The target was a bacterial transcriptional regulator of the ArsR family.

Target sequence: METQDAVPALAALAQSTRLNAFRALVQAGPDGMAQGELARCLDVQPATLSFHLQQLEQAGLVHGRRQSRHIYYAADYEGMRRLLAFLTEDCCGGRPEICGDLANHAAECAADDGDGSS

Starting antibody Fv, with VH and VL each numbered sequentially: VH: QVQLQQSGAELVKPGASVKLSCKASGYLSTLDLINWVRQRPEQGLEWIGWIRLQSGNTQYNEKFKGKATLTTDTSSSTAYMQLSRLTSEDSAVYFCARQYLLSPFDYWGQGTLVTVSA VL: DIVMTQSPATLSVTPGDRVSLSCRASQSISSNLHWYQQKSHESPRLLIKYASRLESGIPSRFSGSGSGSDFTLSINSVEPEDVGVYYCQNNRHMTATFGAGTKLELK

Structure prediction before any mutation:
């Protein structure tokens, strides 16, 4: 991942509804949530949420799938892992203790949550 | 930090109604939910429902529909639960608990004892 | 509806014992499983979130494991202050379901 890839991903998260949507989908796990359920969780109109989810999906941070008459969204753990790895690459001038468990914590969460998707 | 302060104990007669309160203070989010939980003597925890402090949106456990009614006063950050048509089976401690998005219940009130006595 | 089954109902222990408490979901809930401790005449307290993540301020002798439908809360060296009832909870789909609890008592 390069800077030109990371900037759109960070920009996609730099909005309160999109950030909360992403955090809720991480909490929901690899099965994700139906879009209607997520809209209730975030207290937003479904159409507004749909627009925000498209921005997150275009940035590789979530992925949607149709299941029955519902659209489900889940966090894209590979996308999240790539972004976090980029941000922490060559951590702190060769002093990995400054970054601590941050990169390991993110990788651990992504592995647990990503078991059932892609 | 978040603190939840519940109203005092209630002694009521069968057939009456009671309104319990849960005042939230500290660092609150517009997405915070207040969950209500019943614990009858020597029994486990039963989820009643939640209400979103900011908007008043609710979700109920089907078992408690018609028994419990959740409301809010956003100006005082207070959630209310009215219990109607009380019977001895409603004698219990009632807790409120905070939830952010899909998180577990990280902050709990001290509980309110309701005693329904003929 | 998801049913949460805890076992054993009661566990009598001696300080220093290693103990495990079981929680089983009637269907897969991934890692959407949380553990609470309730001491006598107190409110429940969050111990472990998302099956294995220790809540801030909780002693490291507590740990959690499992995913899917079978979960375990472990205490590697029980202390007298650990007496109480332990509840597992699933809050998937913006609801909440508690197990019946496991009572931990000193022998």
């Amino acid at each position: 991942m390069e800077t030109q890839d990371a900037v759109p991903a960070l920009a996609a998260l730099a909005q309160s509804t999109r950030l909360n949507a992403f955090r809720a989908l991480v909490q929901a796990g690899p099965d994700g949530m139906a879009q209607g359920e997520l809209a209730r969780c975030l207290d937003v109109q479904p159409a507004t949420l749909s627009f925000h989810l498209q921005q997150l999906e275009q940035a590789g941070l979530v992925h949607g799938r149709r299941q029955s008459r519902h659209i489900y969204y889940a966090a894209d753990y590979e996308g999240m892992r790539r972004l976090l790895a980029f941000l922490t690459e060559d951590c702190c001038g060769g002093r990995p203790e400054i970054c601590g468990d941050l990169a390991n914590h993110a990788a651990e969460c992504a592995a647990d949550d990503g078991d059932g998707s892609s | 930090q978040v603190q939840l302060q519940q109203s005092g104990a209630e002694l009521v007669k069968p057939g009456a109604s009671v309104k319990l309160s849960c005042k939230a203070s500290g660092y609150l989010s517009t997405l915070d939910l207040i969950n209500w939980v019943r614990q009858r003597p020597e029994q486990g925890l039963e989820w009643i429902g939640w209400i979103r402090l900011q908007s008043g949106n609710t979700q109920y456990n089907e078992k408690f529909k018609g028994k419990a009614t959740l409301t809010t006063d956003t100006s005082s950050s207070t959630a209310y639960m009215q219990l109607s048509r009380l019977t001895s089976e409603d004698s219990a401690v009632y807790f409120c608990a905070r939830q952010y998005l899909l998180s577990p219940f990280d902050y709990w009130g001290q509980g309110t004892l309701v005693t329904v006595s003929a | 509806d998801i049913v949460m089954t805890q076992s054993p109902a009661t566990l009598s222990v001696t300080p220093g014992d290693r103990v495990s408490l079981s929680c089983r979901a009637s269907q897969s809930i991934s890692s959407n499983l949380h553990w609470y401790q309730q001491k006598s005449h107190e409110s429940p307290r969050l111990l472990i979130k998302y099956a294995s993540r220790l809540e801030s301020g909780i002693p490291s002798r507590f740990s959690g494991s499992g995913s899917g439908s079978d979960f375990t809360l472990s205490i590697n060296s029980v202390e007298p202050e650990d007496v109480g009832v332990y509840y597992c909870q699933n809050n998937r789909h913006m609801t909440a379901t508690f197990g019946a609890g496991t009572k931990l008592e000193l022998k």

All structures and binding effects described here are computed estimates and would have to be confirmed by experiment.

With VH Y100H in CDR-H3, the binder's affinity was predicted to hold steady relative to the starting design, which served as the initial baseline. VH Tyr100 had formed hydrogen bonds with Asn20 and Arg23, two helical residues of the target. Histidine kept a hydrogen bond to Arg23 and packed against that residue, but no longer bonded to Asn20. The added packing may have offset the lost bond, or the bond may have contributed little. The baseline kept its tyrosine.

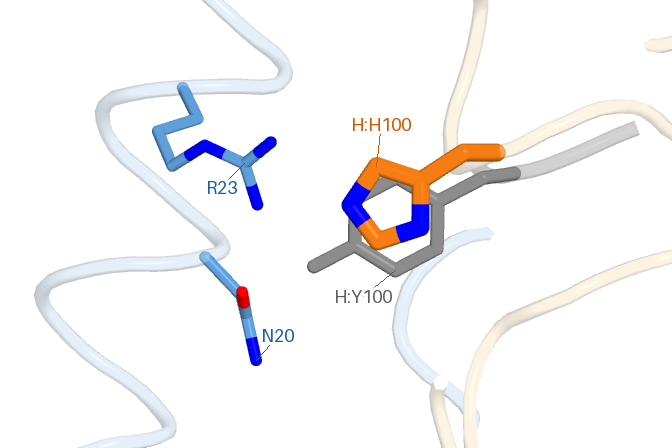
VH Y100H beside target Asn20 and Arg23, with the old side chain in gray, the new one in orange and target residues in blue. Dashes in these pictures mark polar contacts in a single prediction; the text counts only contacts that most of the models share.

The VH R52W variant, altered in CDR-H2, underperformed the baseline in predicted binding. VH Arg52 had donated hydrogen bonds to the backbone of target Arg40 and Cys41, and had both packed against and formed a salt bridge with target Asp43 in the adjoining loop. Tryptophan lay against target Cys41, Leu42 and Asp43 but made none of these polar interactions, and the bond from VH Tyr100 to target Asn20 also disappeared. Backbone carbonyls next to a carboxylate are natural partners for a guanidinium group, which an uncharged ring probably could not replace. Arginine was retained.

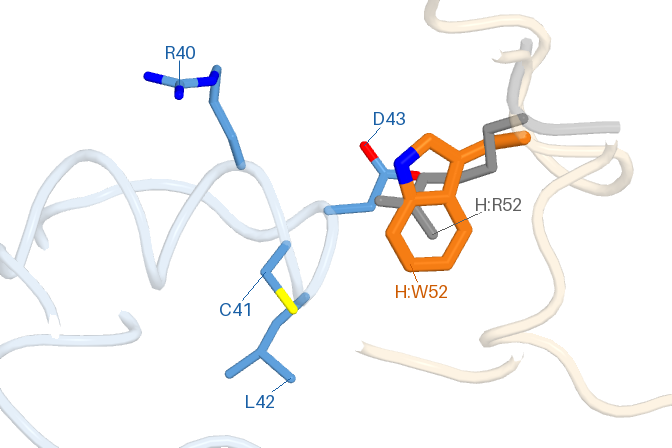
VH R52W with target Arg40, Cys41, Leu42 and Asp43.

Incorporating VH L102P in CDR-H3 reduced the predicted affinity. VH Leu102 had nestled among target Gln27, Ala28, Met33 and Cys41, while its backbone formed a hydrogen bond with Gln27. Proline reached only target Ala24 and Gln27, and the backbone bond was lost. Proline has no amide hydrogen and too short a side chain to fill the space occupied by leucine, and either feature could have accounted for the decline. A new hydrogen bond from VH Ser103 to target Gln27 evidently did not compensate, and the substitution was dropped.

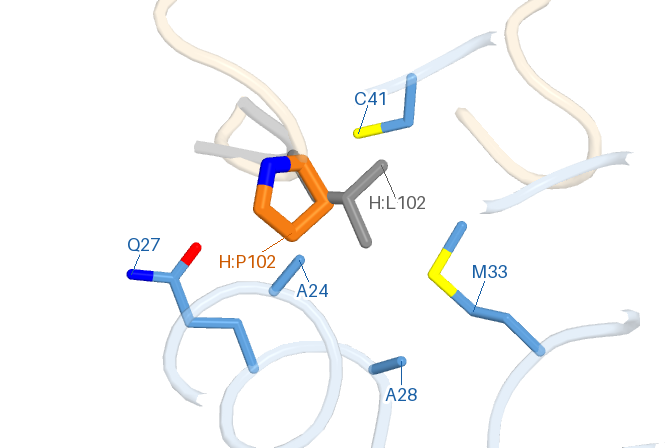
VH L102P with target Ala24, Gln27, Ala28, Met33 and Cys41.

Once VH N57R was introduced into CDR-H2, the modelled binder was neither appreciably tighter nor weaker. The hydrogen bond from VH Asn57 to target Asp43 became a salt bridge. That carboxylate was already paired with VH Arg52, so a second positive charge may have offered little beyond what a neutral donor supplied. The baseline was unchanged.

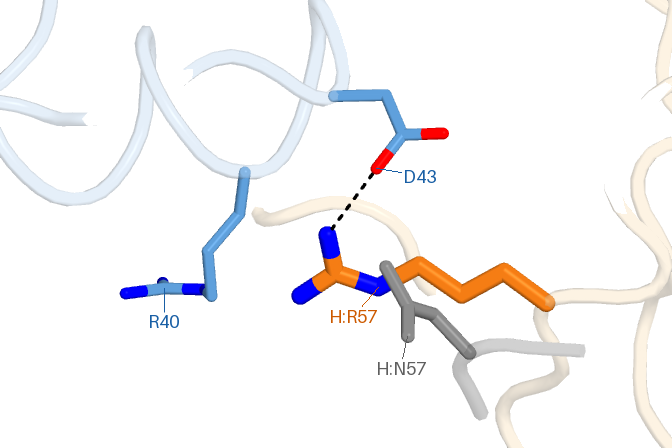
VH N57R with target Arg40 and Asp43.

The double substitution VH L102P/VL R53T was predicted to bind far less well than the baseline. No reliable binding geometry emerged, so no new contacts could be assigned. The proline again removed the leucine that had packed against the target, whereas VL Arg53 in CDR-L2 had made no consistent contact. The decline exceeded that seen with proline alone, which suggested an indirect role for the arginine, but VL R53T was not examined separately. Neither substitution was kept.

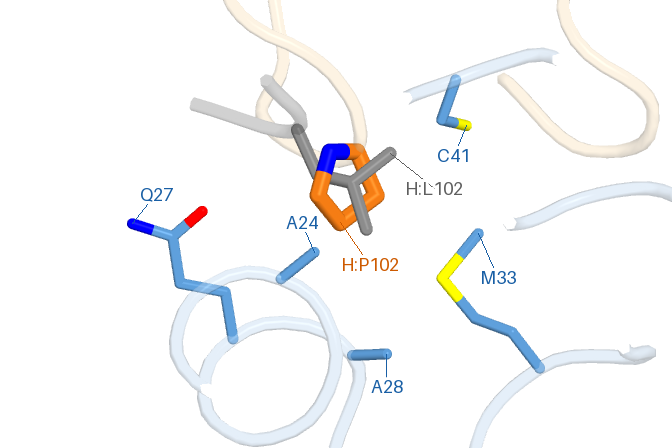
The VH L102P substitution with target Ala24, Gln27, Ala28, Met33 and Cys41.

Binding was examined for the VL Y50H variant, and the computed result was approximate parity with the baseline. Tyrosine and histidine at this CDR-L2 position both packed against target Gln27. A smaller aromatic ring thus appeared sufficient for the contact, although it brought no advantage. VL Tyr50 remained in place.

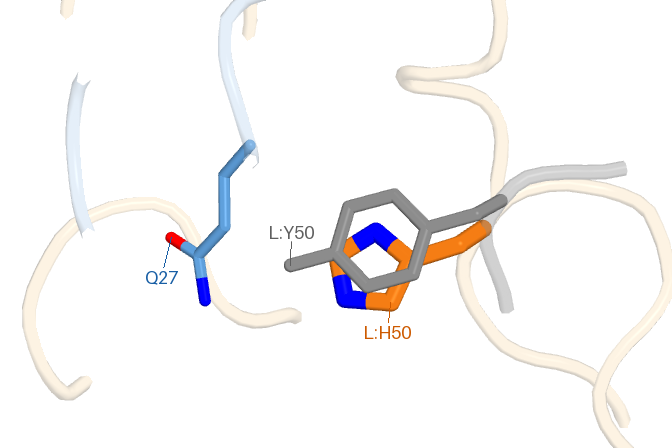
VL Y50H beside target Gln27.

When the binder carried VL S31T in CDR-L1, its predicted affinity rose. Neither serine nor threonine made a persistent contact with the target, so the contacts did not explain the gain. Threonine keeps the hydroxyl group and adds a branching methyl, which might have steadied the loop, but this was conjecture. The variant became the new baseline.

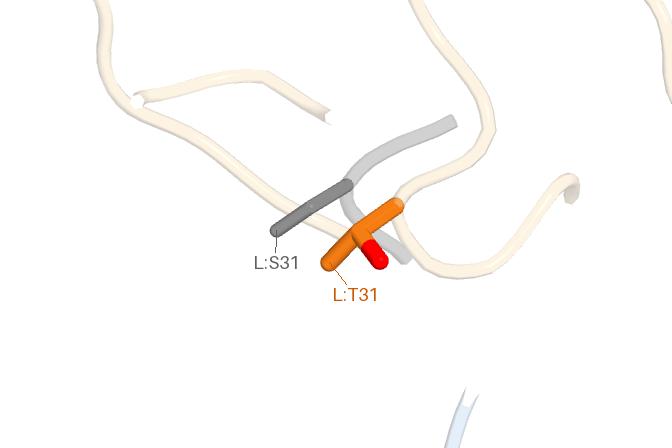
VL S31T, with no target residue near enough to be drawn.

Set against this baseline, VL N32Y at the next CDR-L1 position fell far behind in predicted binding. VL Asn32 had formed a hydrogen bond with the backbone of target Gln27. Tyrosine bonded to the backbone of both Gln27 and Ala28 and packed against the two residues, while VL His93 lost its packing against target Glu37. The richer local contacts did not account for so large a loss. One possibility was that the bulky ring, lodged at the end of the target helix, disturbed the seating of the light chain. Asparagine was retained.

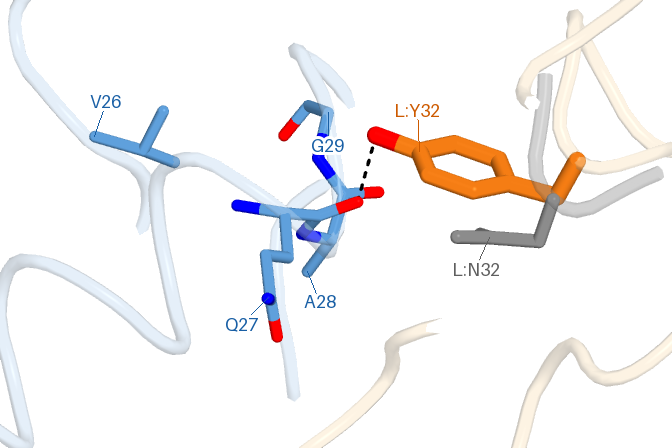
VL N32Y with target Val26, Gln27, Ala28 and Gly29.

Introducing VL H93K in CDR-L3 lowered the computed affinity. VL His93 had packed against the helical target residue Glu37 and formed hydrogen bonds with it, including one from the binder backbone. Lysine only grazed the glutamate despite its complementary charge. A flexible, well-solvated side chain need not settle into a salt bridge, and here it seemed a poor replacement for a ring that lay against its partner. The substitution was not adopted.

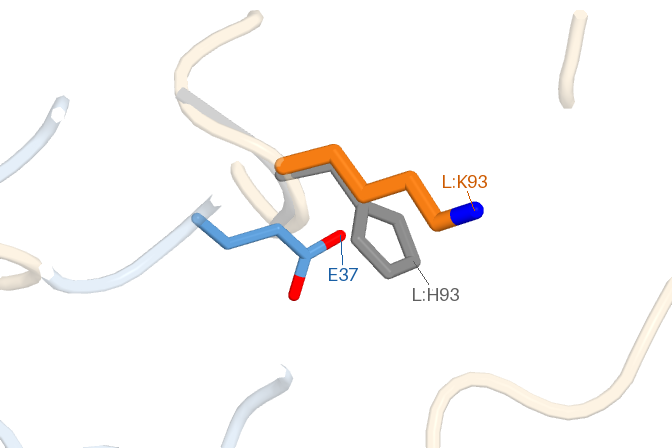
VL H93K beside target Glu37.

With VH S103L in place in CDR-H3, the Fv became a weaker binder in the prediction. VH Ser103 had made only marginal contact with target Gln27. Leucine packed against that residue and bonded to it through its own backbone, and VL Tyr50 gained a hydrogen bond to the Gln27 backbone. However, the salt bridge between VH Arg52 and target Asp43 was lost. The larger side chain may have shifted the binder toward Gln27 at the expense of a more valuable interaction elsewhere. Serine was kept.

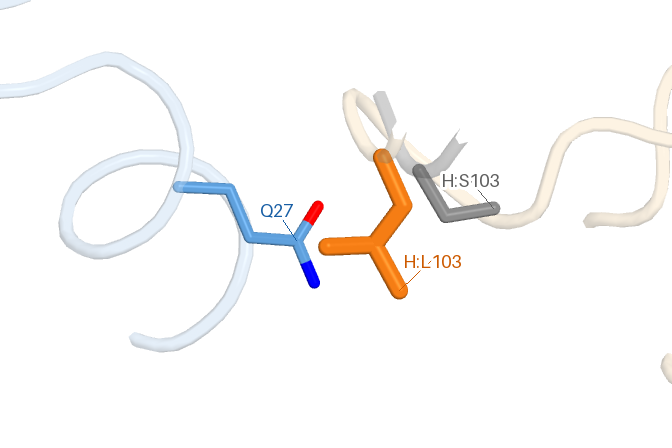
VH S103L beside target Gln27.

The modelled interface of VH Y100F was judged likely to be better than that of the baseline. In this background, VH Tyr100 had formed a hydrogen bond with target Asn20 and packed against target Arg23. Phenylalanine, which lacks the hydroxyl, gave up the Asn20 bond, kept the Arg23 packing and gained a hydrogen bond from its backbone to target Gln27. Together with the neutral histidine variant, this suggested that the Asn20 bond was dispensable. The nonpolar ring may have let the loop settle more favorably along the helix. VH Y100F joined VL S31T in the baseline.

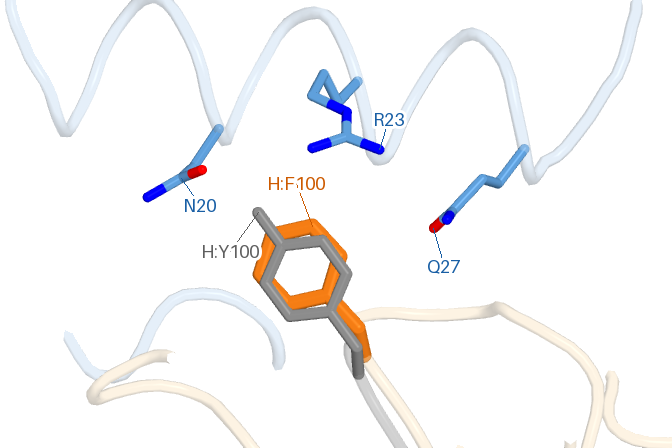
VH Y100F with target Asn20, Arg23 and Gln27.

Evaluation of VL H93Y gave predicted binding about level with the baseline. Tyrosine preserved the packing of VL His93 against target Glu37 but not its hydrogen bond. Since tyrosine was tolerated and lysine was not, a ring resting against the glutamate appeared to matter more than hydrogen bonding or opposite charge. The baseline kept its histidine.

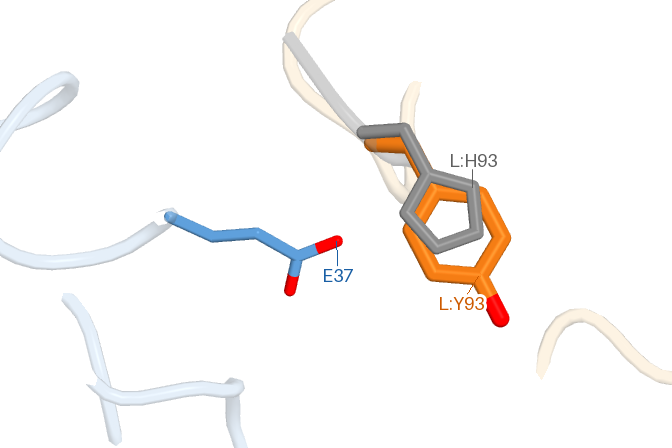
VL H93Y beside target Glu37.

When the binder carried VH L31Y/L33D, both in CDR-H1, its affinity was predicted to increase. VH Leu31 had packed against target Asn20 and Leu42. Tyrosine maintained both contacts and added a hydrogen bond to the Leu42 backbone, whereas neither leucine nor aspartate at VH position 33 engaged the target consistently. Elsewhere, VH Leu102 gained packing against target Ala24 and VL Met94 against target Arg40, while VH Leu101 lost its contact with target Cys41. The tyrosine's new bond was a plausible contributor, but the substitutions were not separated and neither could be credited alone. Both entered the baseline.

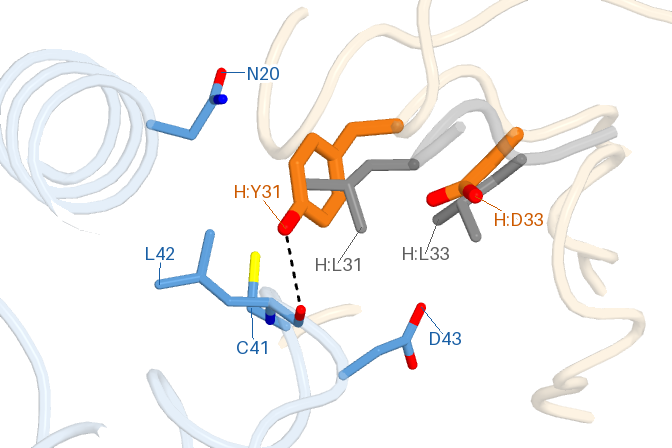
VH L31Y/L33D with target Asn20, Cys41, Leu42 and Asp43.

The VL Y50W variant trailed the baseline by a wide margin in predicted binding. Tryptophan packed against target Gln27, as tyrosine had, but other interactions gave way. VH Leu101 no longer packed against target Asn20, and the hydrogen bonds from VL Asn32 and VL Arg92 to the backbone of target Gln27 and Gly32, respectively, were lost. Given that histidine had been tolerated here, the fused ring system was probably too large and displaced neighboring loops. Tyrosine was retained.

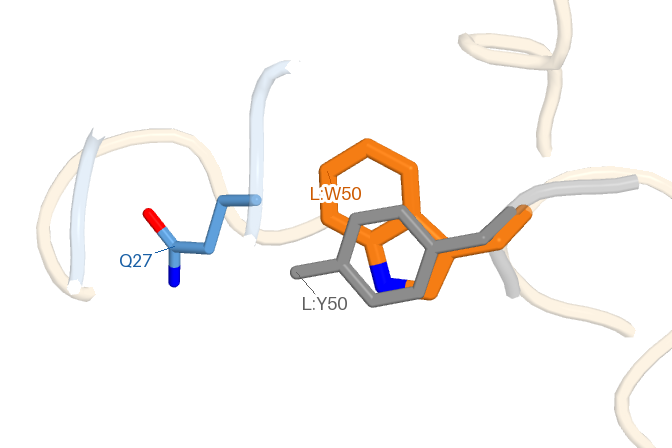
VL Y50W beside target Gln27.

The best design overall combined VH L31Y/L33D/Y100F with VL S31T. It was predicted to bind far better than the starting Fv, and its interface was modelled with confidence.

Final sequence: VH: QVQLQQSGAELVKPGASVKLSCKASGYLSTYDDINWVRQRPEQGLEWIGWIRLQSGNTQYNEKFKGKATLTTDTSSSTAYMQLSRLTSEDSAVYFCARQFLLSPFDYWGQGTLVTVSA VL: DIVMTQSPATLSVTPGDRVSLSCRASQSISTNLHWYQQKSHESPRLLIKYASRLESGIPSRFSGSGSGSDFTLSINSVEPEDVGVYYCQNNRHMTATFGAGTKLELK

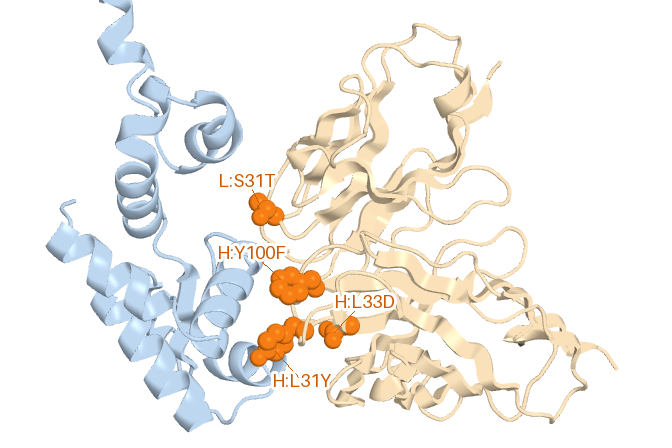
The final complex, with the target in pale blue, the binder in pale orange and side chains that differ from the starting design as orange spheres.

Taken together, the predictions favored a nonpolar CDR-H3 laid against the target helix that runs from Asn20 to Ala28. VH Phe100 packed against target Arg23, VH Leu101 covered target Asn20, Arg23 and Ala24, and VH Leu102 reached target Ala24, Gln27, Met33 and Cys41. The backbones of VH Phe100 and Leu102 also bonded to Gln27. Around target Asp43, the preferred arrangement was an arginine at VH position 52, supported by a hydrogen-bond donor at VH position 57, where extra charge brought no gain. VH Tyr31 against target Leu42 was favored as a pair with VH Asp33.

On the light chain, the predictions favored a single aromatic ring at VL position 50 and a compact asparagine at VL position 32, both facing target Gln27, and a ring at VL position 93 against target Glu37. VL Thr31 helped without direct contact. VL Arg92, bonded to the backbone of target Ala28 and Gly32, and VL Met94, packed against target Glu37, Arg40 and Cys41, also supported the interface but were never varied.

The predictions disfavored proline at VH position 102, tryptophan in place of VH Arg52, lysine at VL position 93 and, most consistently, added bulk around target Gln27. Larger side chains at VL positions 32 and 50 and VH position 103 each kept or extended their local contacts, yet lost interactions elsewhere and weakened predicted binding.